A phenylalanine set in a short loop, between a valine and a lysine, is the most distinctive residue of this site on 50S ribosomal protein L25 from Buchnera aphidicola. The binder is a 90-residue minibinder built from helices and strands.

Target sequence: MIKLQAIYRNKLGTNNSRYFRNFDKKIPAIIYGKKFLEKELFILLDHNIIFNLQKEKNFFSNNFLIKLKNKSFFSILQDIQFHVFKPIILHIDFLCIK

Starting binder: MTLKEFLERSVKRLREEEGLEVELIEINPDPEHEGYTVIVRISSEEDKRNNRSFSNIIKVGGIEYQRDVHLIKDEKGEEVFKTIVRRIPQ

Folding the sequences together gives this model.
């Protein structure tokens, strides 16, 4: 199980996502799962932390505990999007499973 | 979403979010594997110099794919990025 520290973000358009990746070194991500969440959660993750973790053999099959302030969301990795021709993570989708 | 939609969205995201001059040339099913070949052209000579080839794993809809990226020359001698995405056998 991998523990991740995240922060909430607004569901804003293209400009905010580019800002977070370029200036704050954050990855925009989303947590969804209608069984356990009333609505999608829009979050930010540290790019360097995730980039180093994804090099580990079990990253893609692991479970994730995503911490947001006083709440935690137990999730699995559904989608991870990389830049088309650079080794840069653009976006991550998590499915909340409990 | 489907793998094809994910790949098309990736190119669109680069154009719209990053403001890159990127053109999707083709996206075709792989004849031998569950996957796609994607060809894009970019204008940036610096990016072509710095990103000639690499490989990684991506995940789409809970399914893992091997992604191999190569800088190649097309029929006219112009450099394009060819990305091969193939499902990893379980």

All structures here are computed, and every change in binding reflects a prediction about the mutant's interface, with nothing measured. Each mutant is made from, and compared with, the best design so far, called the reference.

## F54L

Binder Phe54, on strand 3, rests against target Phe85, Lys86 and Pro87. Is F54L a good idea or a bad one for binding?

A bad one: predicted binding drops sharply, and the starting design remains the reference. The mutant cannot be placed reliably on the target, so its contacts are unknown. At this stage the binder may depend on a broad ring to cover the target loop.

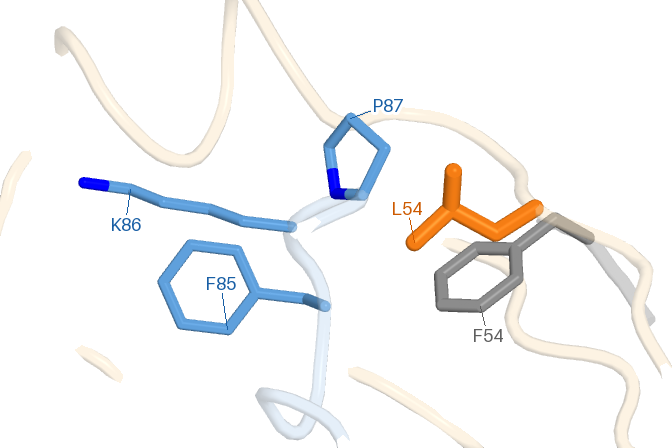
F54L beside target Phe85, Lys86 and Pro87, with the old side chain gray, the new one orange and target residues blue. These views use one predicted model apiece and draw its polar contacts as dashes; the description keeps to bonds found in a majority of the models.

## N51D

Asn51, in a binder loop, touches target Phe85 and Lys86. Does N51D raise, lower or preserve binding?

It lowers predicted binding and is set aside. The pose is uncertain, so nothing shows aspartate pairing with the lysine. One possible cost is stripping water from a charged group beside an aromatic ring.

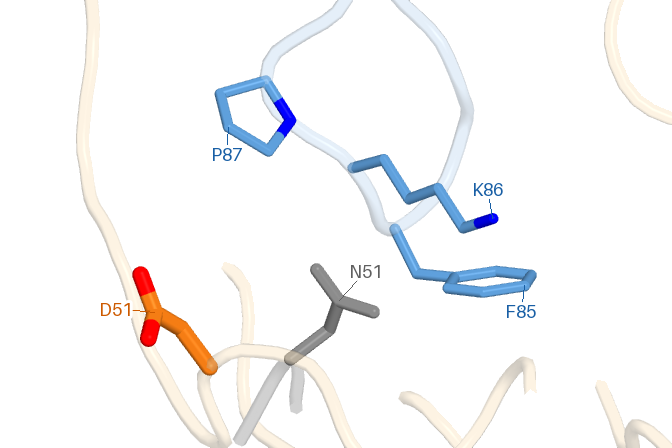
N51D laid onto the earlier design's pose, with target Phe85, Lys86 and Pro87.

## N51L

The same binder asparagine, next to target Phe85 and Lys86, now becomes hydrophobic. Could N51L boost affinity?

No, it is predicted to reduce binding greatly, and no dependable pose emerges. Since both a charged and a nonpolar replacement lose, the neutral amide may be what suits this spot. Asn51 stays.

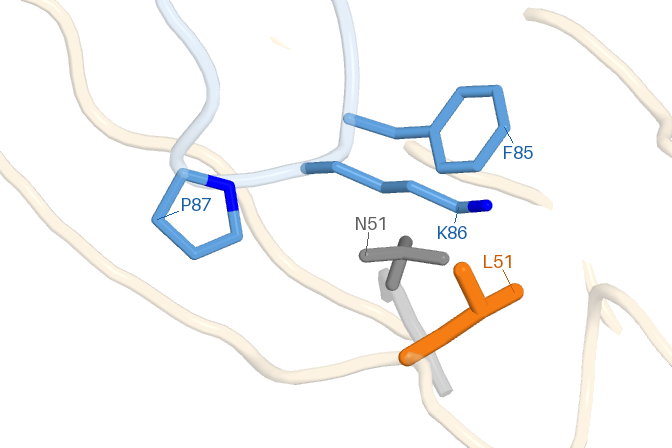
N51L with target Phe85, Lys86 and Pro87.

## N56L

Binder Asn56, on strand 3, only grazes target Phe82. Following N56L, how does the binder compare with the reference?

It is predicted to bind far worse, so asparagine is retained. Leucine beside phenylalanine sounds compatible, but the mutant has no trustworthy placement, and the faint original contact does not explain so large a loss.

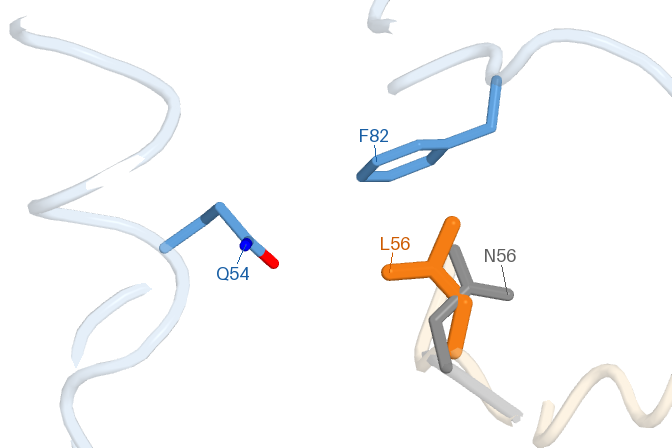
N56L laid onto the earlier design's pose, with target Gln54 and Phe82.

## I57W

Binder Ile57, also on strand 3, sits against target Phe60. Does I57W give the target a stronger partner than the reference?

No, a much weaker one by prediction, and it is dropped. With the pose unresolved, the cause is a guess: tryptophan may be too bulky for a space that suits the compact, strand-favoring isoleucine.

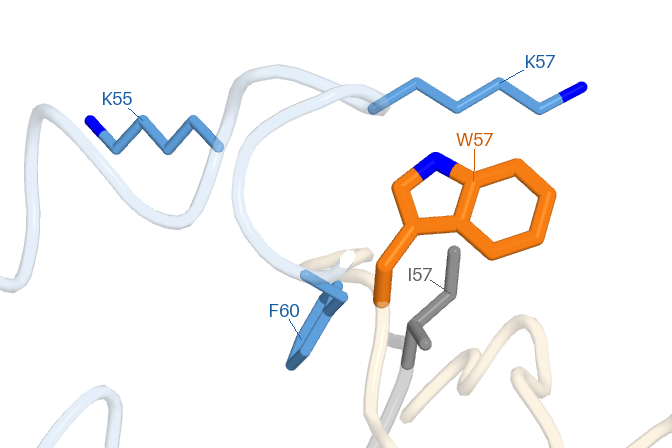
I57W with target Lys55, Lys57 and Phe60.

## I58Q

Next along the binder strand, Ile58 makes a nonpolar contact with target Phe82. Is I58Q a good or a bad idea for binding?

A good idea: predicted affinity rises, and this mutant becomes the reference. Gln58 hydrogen-bonds to the backbone of target Ile80. Elsewhere, binder Phe6 reaches target Ile80, binder Arg9 bonds to target Gln81 and binder Arg67 meets target Phe82, while binder Asp47 loses its packing against target Lys86. The amide probably helps by satisfying an exposed backbone group on the target strand, which isoleucine's side chain cannot do.

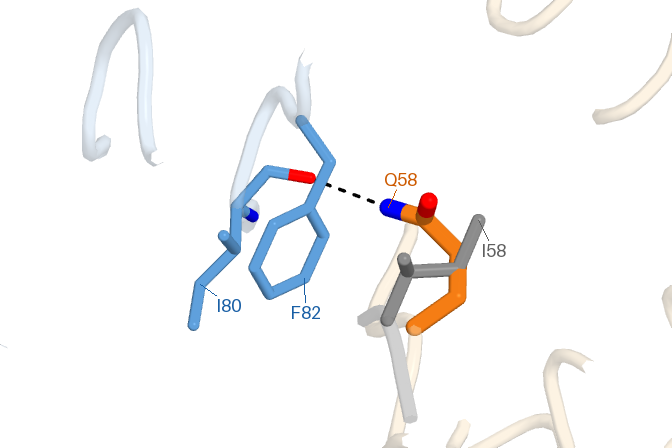
I58Q with target Ile80 and Phe82.

## L20Y

Leu20, in a binder loop, leans on target Phe85. Does L20Y raise, lower or preserve binding?

It lowers computed binding, so leucine stays. Tyr20 contacts and hydrogen-bonds to target His83 instead of touching Phe85. Binder Glu18 picks up target Ser17 and Arg18, but the recently gained contacts of binder Phe6 and Arg9 disappear. The larger ring may shift the neighboring helix at a cost its new bond cannot repay.

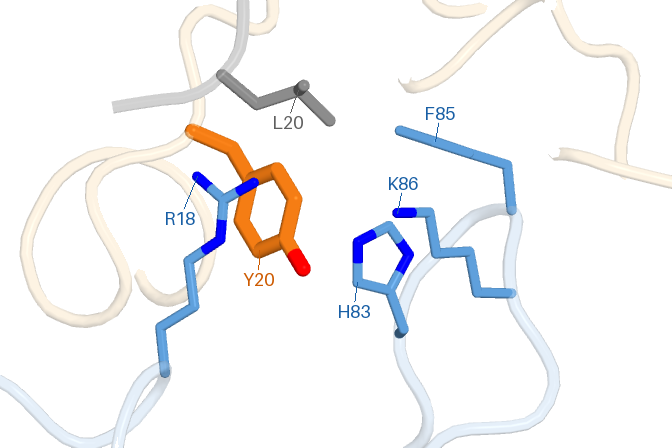
L20Y with target Arg18, His83, Phe85 and Lys86.

## S10H

Binder Ser10, on helix 1, hydrogen-bonds to target Gln81. Could S10H strengthen binding?

No, binding is expected to stay level, and the reference is unchanged. His10 lies against target His83, Val84 and Leu90 and bonds to the Val84 backbone. However, target Gln81 loses its bonds to binder positions 9 and 10, and binder Phe6 leaves target Asp79 and Ile80. The gains and losses plausibly cancel.

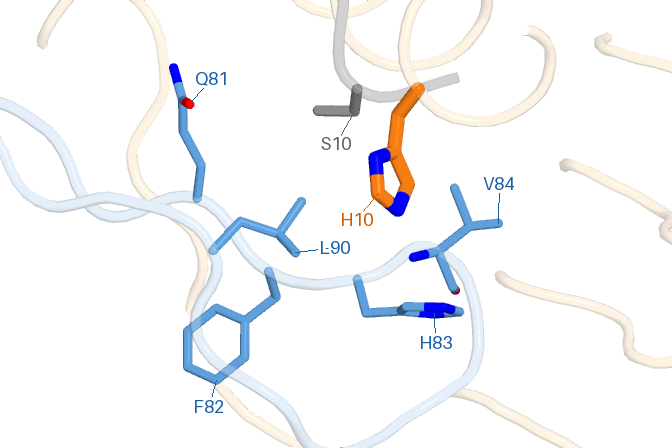
S10H with target Gln81, His83, Val84 and Leu90.

## R67Q

Binder Arg67, on strand 4, touches target Phe82 and hydrogen-bonds to the backbone of His83 and Val84. After R67Q, how does the binder compare with the reference?

It binds far better in the prediction, making I58Q+R67Q the reference. Gln67 keeps only the bond to the target His83 backbone. Binder Leu14 and Val40 now close on target Phe85, and binder Gln58 bonds to the target Phe82 backbone, although binder Phe6 and Arg9 give up contacts. A shorter, neutral side chain may let the target loop settle deeper without burying a positive charge.

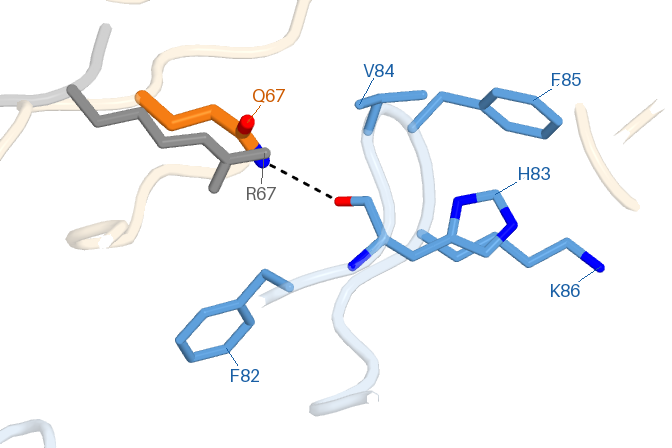
R67Q with target Phe82, His83, Val84, Phe85 and Lys86.

## S10E

In this reference, binder Ser10 merely brushes target Val84. Does S10E offer the target a stronger partner?

Yes, a stronger one by prediction, and S10E is carried forward. Glu10 itself makes only glancing contact with target Val84 and Leu90, but binder Arg9 regains its bond to target Gln81, and binder Asn51 reaches target Pro87. The benefit may be indirect, with glutamate positioning Arg9 or complementing this lysine-rich target's overall positive charge.

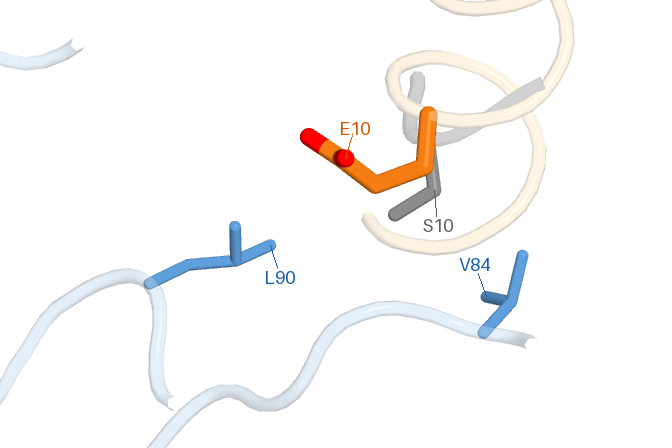
S10E with target Val84 and Leu90.

## E10R

Binder Glu10 sits at the fringe of target Val84 and Leu90. Is reversing its charge with E10R a good idea or a bad one?

A bad one; modelled binding falls, and glutamate stays. Arg10 bonds to the target Phe82 backbone and presses on Val84, while binder Glu18 forms a salt bridge with target Arg21. Yet binder Leu14 and Val40 let go of target Phe85, and binder Arg9 loses target Gln81. The enclosure of Phe85 seems to be worth more than the added polar contacts.

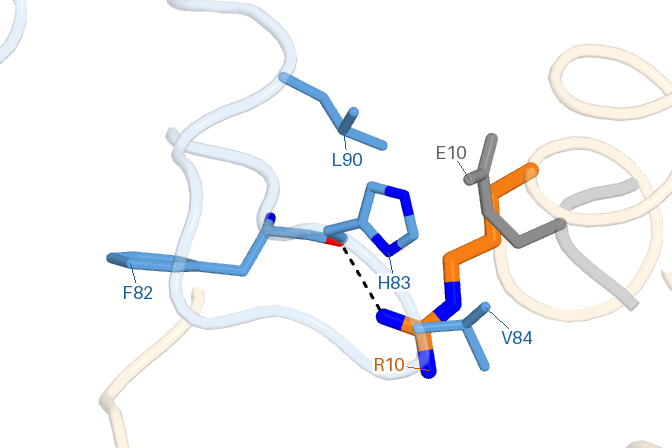
E10R with target Phe82, His83, Val84 and Leu90.

## F54Y

Binder Phe54 still covers target Phe85, Lys86 and Pro87. Does adding a hydroxyl through F54Y raise, lower or preserve binding?

It preserves predicted binding and is not adopted. Tyr54 holds the same contacts and adds a hydrogen bond to the target Lys86 backbone, while binder Asn51 slips off target Pro87. The new bond may do little more than replace one with water.

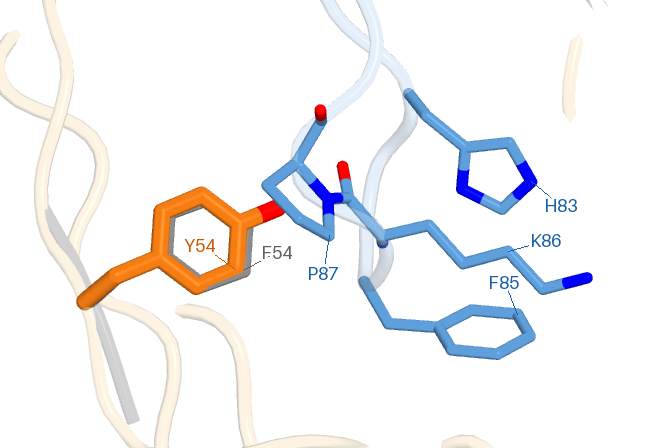
F54Y with target His83, Phe85, Lys86 and Pro87.

## F54S

F54S removes the binder ring that spans target Phe85, Lys86 and Pro87. Could it boost affinity?

No, computed binding stays level, and the reference keeps Phe54. Ser54 scarcely reaches target Phe85 and Pro87, and binder Asn51 again loses Pro87. This tolerance contrasts with F54L, which is made in the starting design. The intervening substitutions may make the ring dispensable, though a penalty peculiar to leucine cannot be excluded.

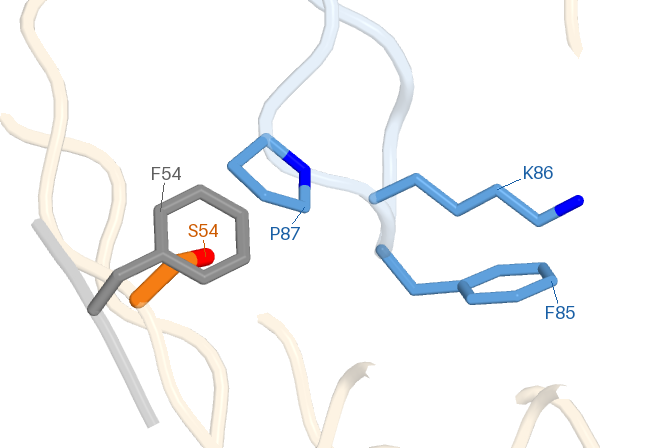
F54S with target Phe85, Lys86 and Pro87.

## K59E

Binder Lys59, on strand 3, hydrogen-bonds to the target Leu77 backbone, lies along Gln78 and Asp79, and pairs backbone to backbone with Ile80. Following K59E, how does the binder compare with the reference?

It is predicted to bind far worse, and lysine is kept. No reliable arrangement of the complex emerges. Glutamate cannot donate a side-chain hydrogen bond to a backbone carbonyl and probably repels target Asp79, which could unsettle the strand pairing.

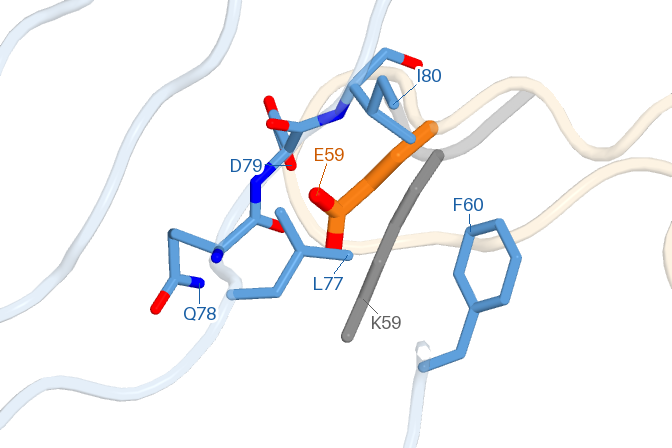
K59E laid onto the earlier design's pose, with target Leu77, Gln78, Asp79 and Ile80.

## I42N

Binder Ile42, on strand 2, is among the side chains surrounding target Phe85. Does I42N make a stronger partner for the target?

No, an equivalent one as modelled, so the reference stands. Asn42 still touches Phe85, now joined by binder Val22, and binder Glu18 gains a hydrogen bond to target His83 and a salt bridge with Lys86. These additions may offset the loss of hydrophobic surface.

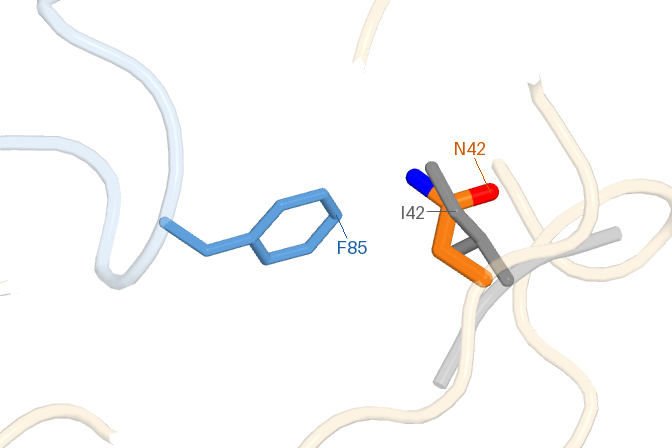
I42N with target Phe85.

## L20V

Binder Leu20 by now has no consistent contact with the target. Is L20V a good or a bad idea for binding?

Neither, really: predicted binding holds steady, and leucine remains. Val20 also makes no lasting contact. Binder Glu17 gains a salt bridge with target Arg18, while binder Arg13 comes near the similarly charged target Arg21. Trimming an idle side chain probably costs little, whereas the earlier tyrosine reaches into the interface.

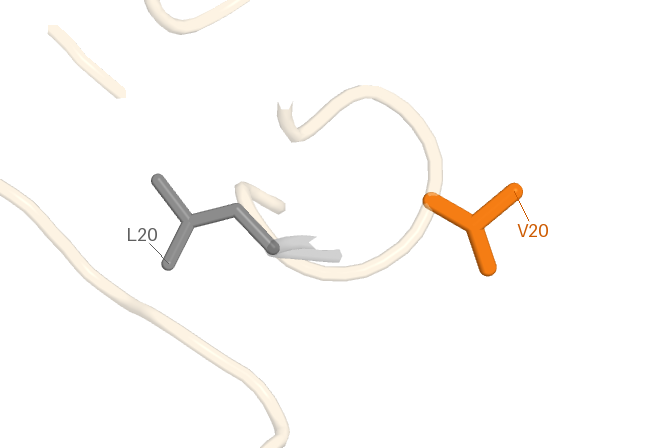
L20V, with the old binder laid onto the new pose and no target residue near enough to draw.

## F81I

Binder Phe81, on strand 5, meets target Phe85. Does F81I raise, lower or preserve binding?

It preserves computed binding, leaving the reference in place. Ile81 maintains the Phe85 contact, though binder Asn51 draws away from target Lys86 and Pro87, and binder Arg13 approaches target Arg21. A nonpolar side chain appears to suffice here without being aromatic.

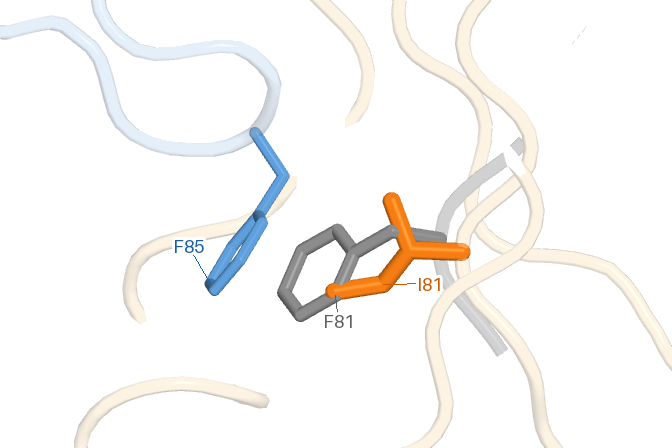
F81I with target Phe85.

## The resulting design

The best design overall is S10E+I58Q+R67Q, which has a confidently modelled interface and is predicted to bind far better than the start.

Final binder: MTLKEFLEREVKRLREEEGLEVELIEINPDPEHEGYTVIVRISSEEDKRNNRSFSNIQKVGGIEYQQDVHLIKDEKGEEVFKTIVRRIPQ

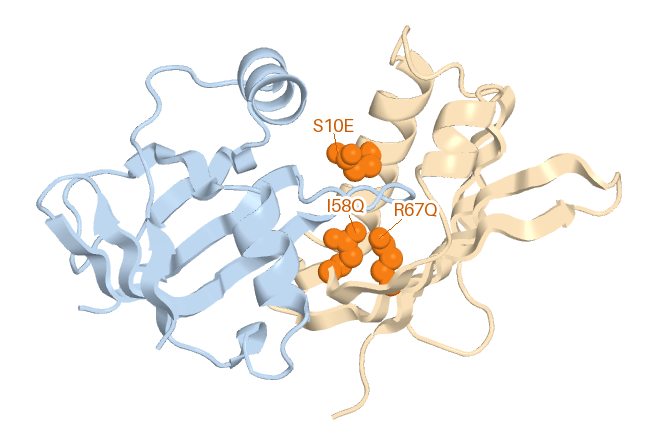
The whole final complex, with the target pale blue, the binder pale orange and the side chains of S10E+I58Q+R67Q as orange spheres.

## What this target wants

The predictions favor a largely hydrophobic cradle for target Phe85, formed by binder Leu14, Val40, Ile42, Phe54, Val69 and Phe81. In the improved design it tolerates single changes: asparagine at 42, tyrosine or serine at 54, or isoleucine at 81.

They also favor neutral amides that reach the target's backbone, with binder Gln58 bonding to target Phe82 and binder Gln67 to target His83. Beside these, binder Lys59 follows the target strand from Leu77 to Ile80, and the compact binder Ile57 meets target Phe60. Glutamate is preferred at binder position 10 despite little direct contact, and asparagine outperforms the replacements tried at 51 and 56.

On the binder, the predictions argue against a negative charge at 51 or 59, leucine at 51 or 56, bulky aromatics at 20 or 57, and arginine at 10 or 67. Leucine at 54 is also disfavored, at least in the starting design. An added hydrogen bond is no guarantee of better predicted binding, especially when it comes with a looser hold on target Phe85.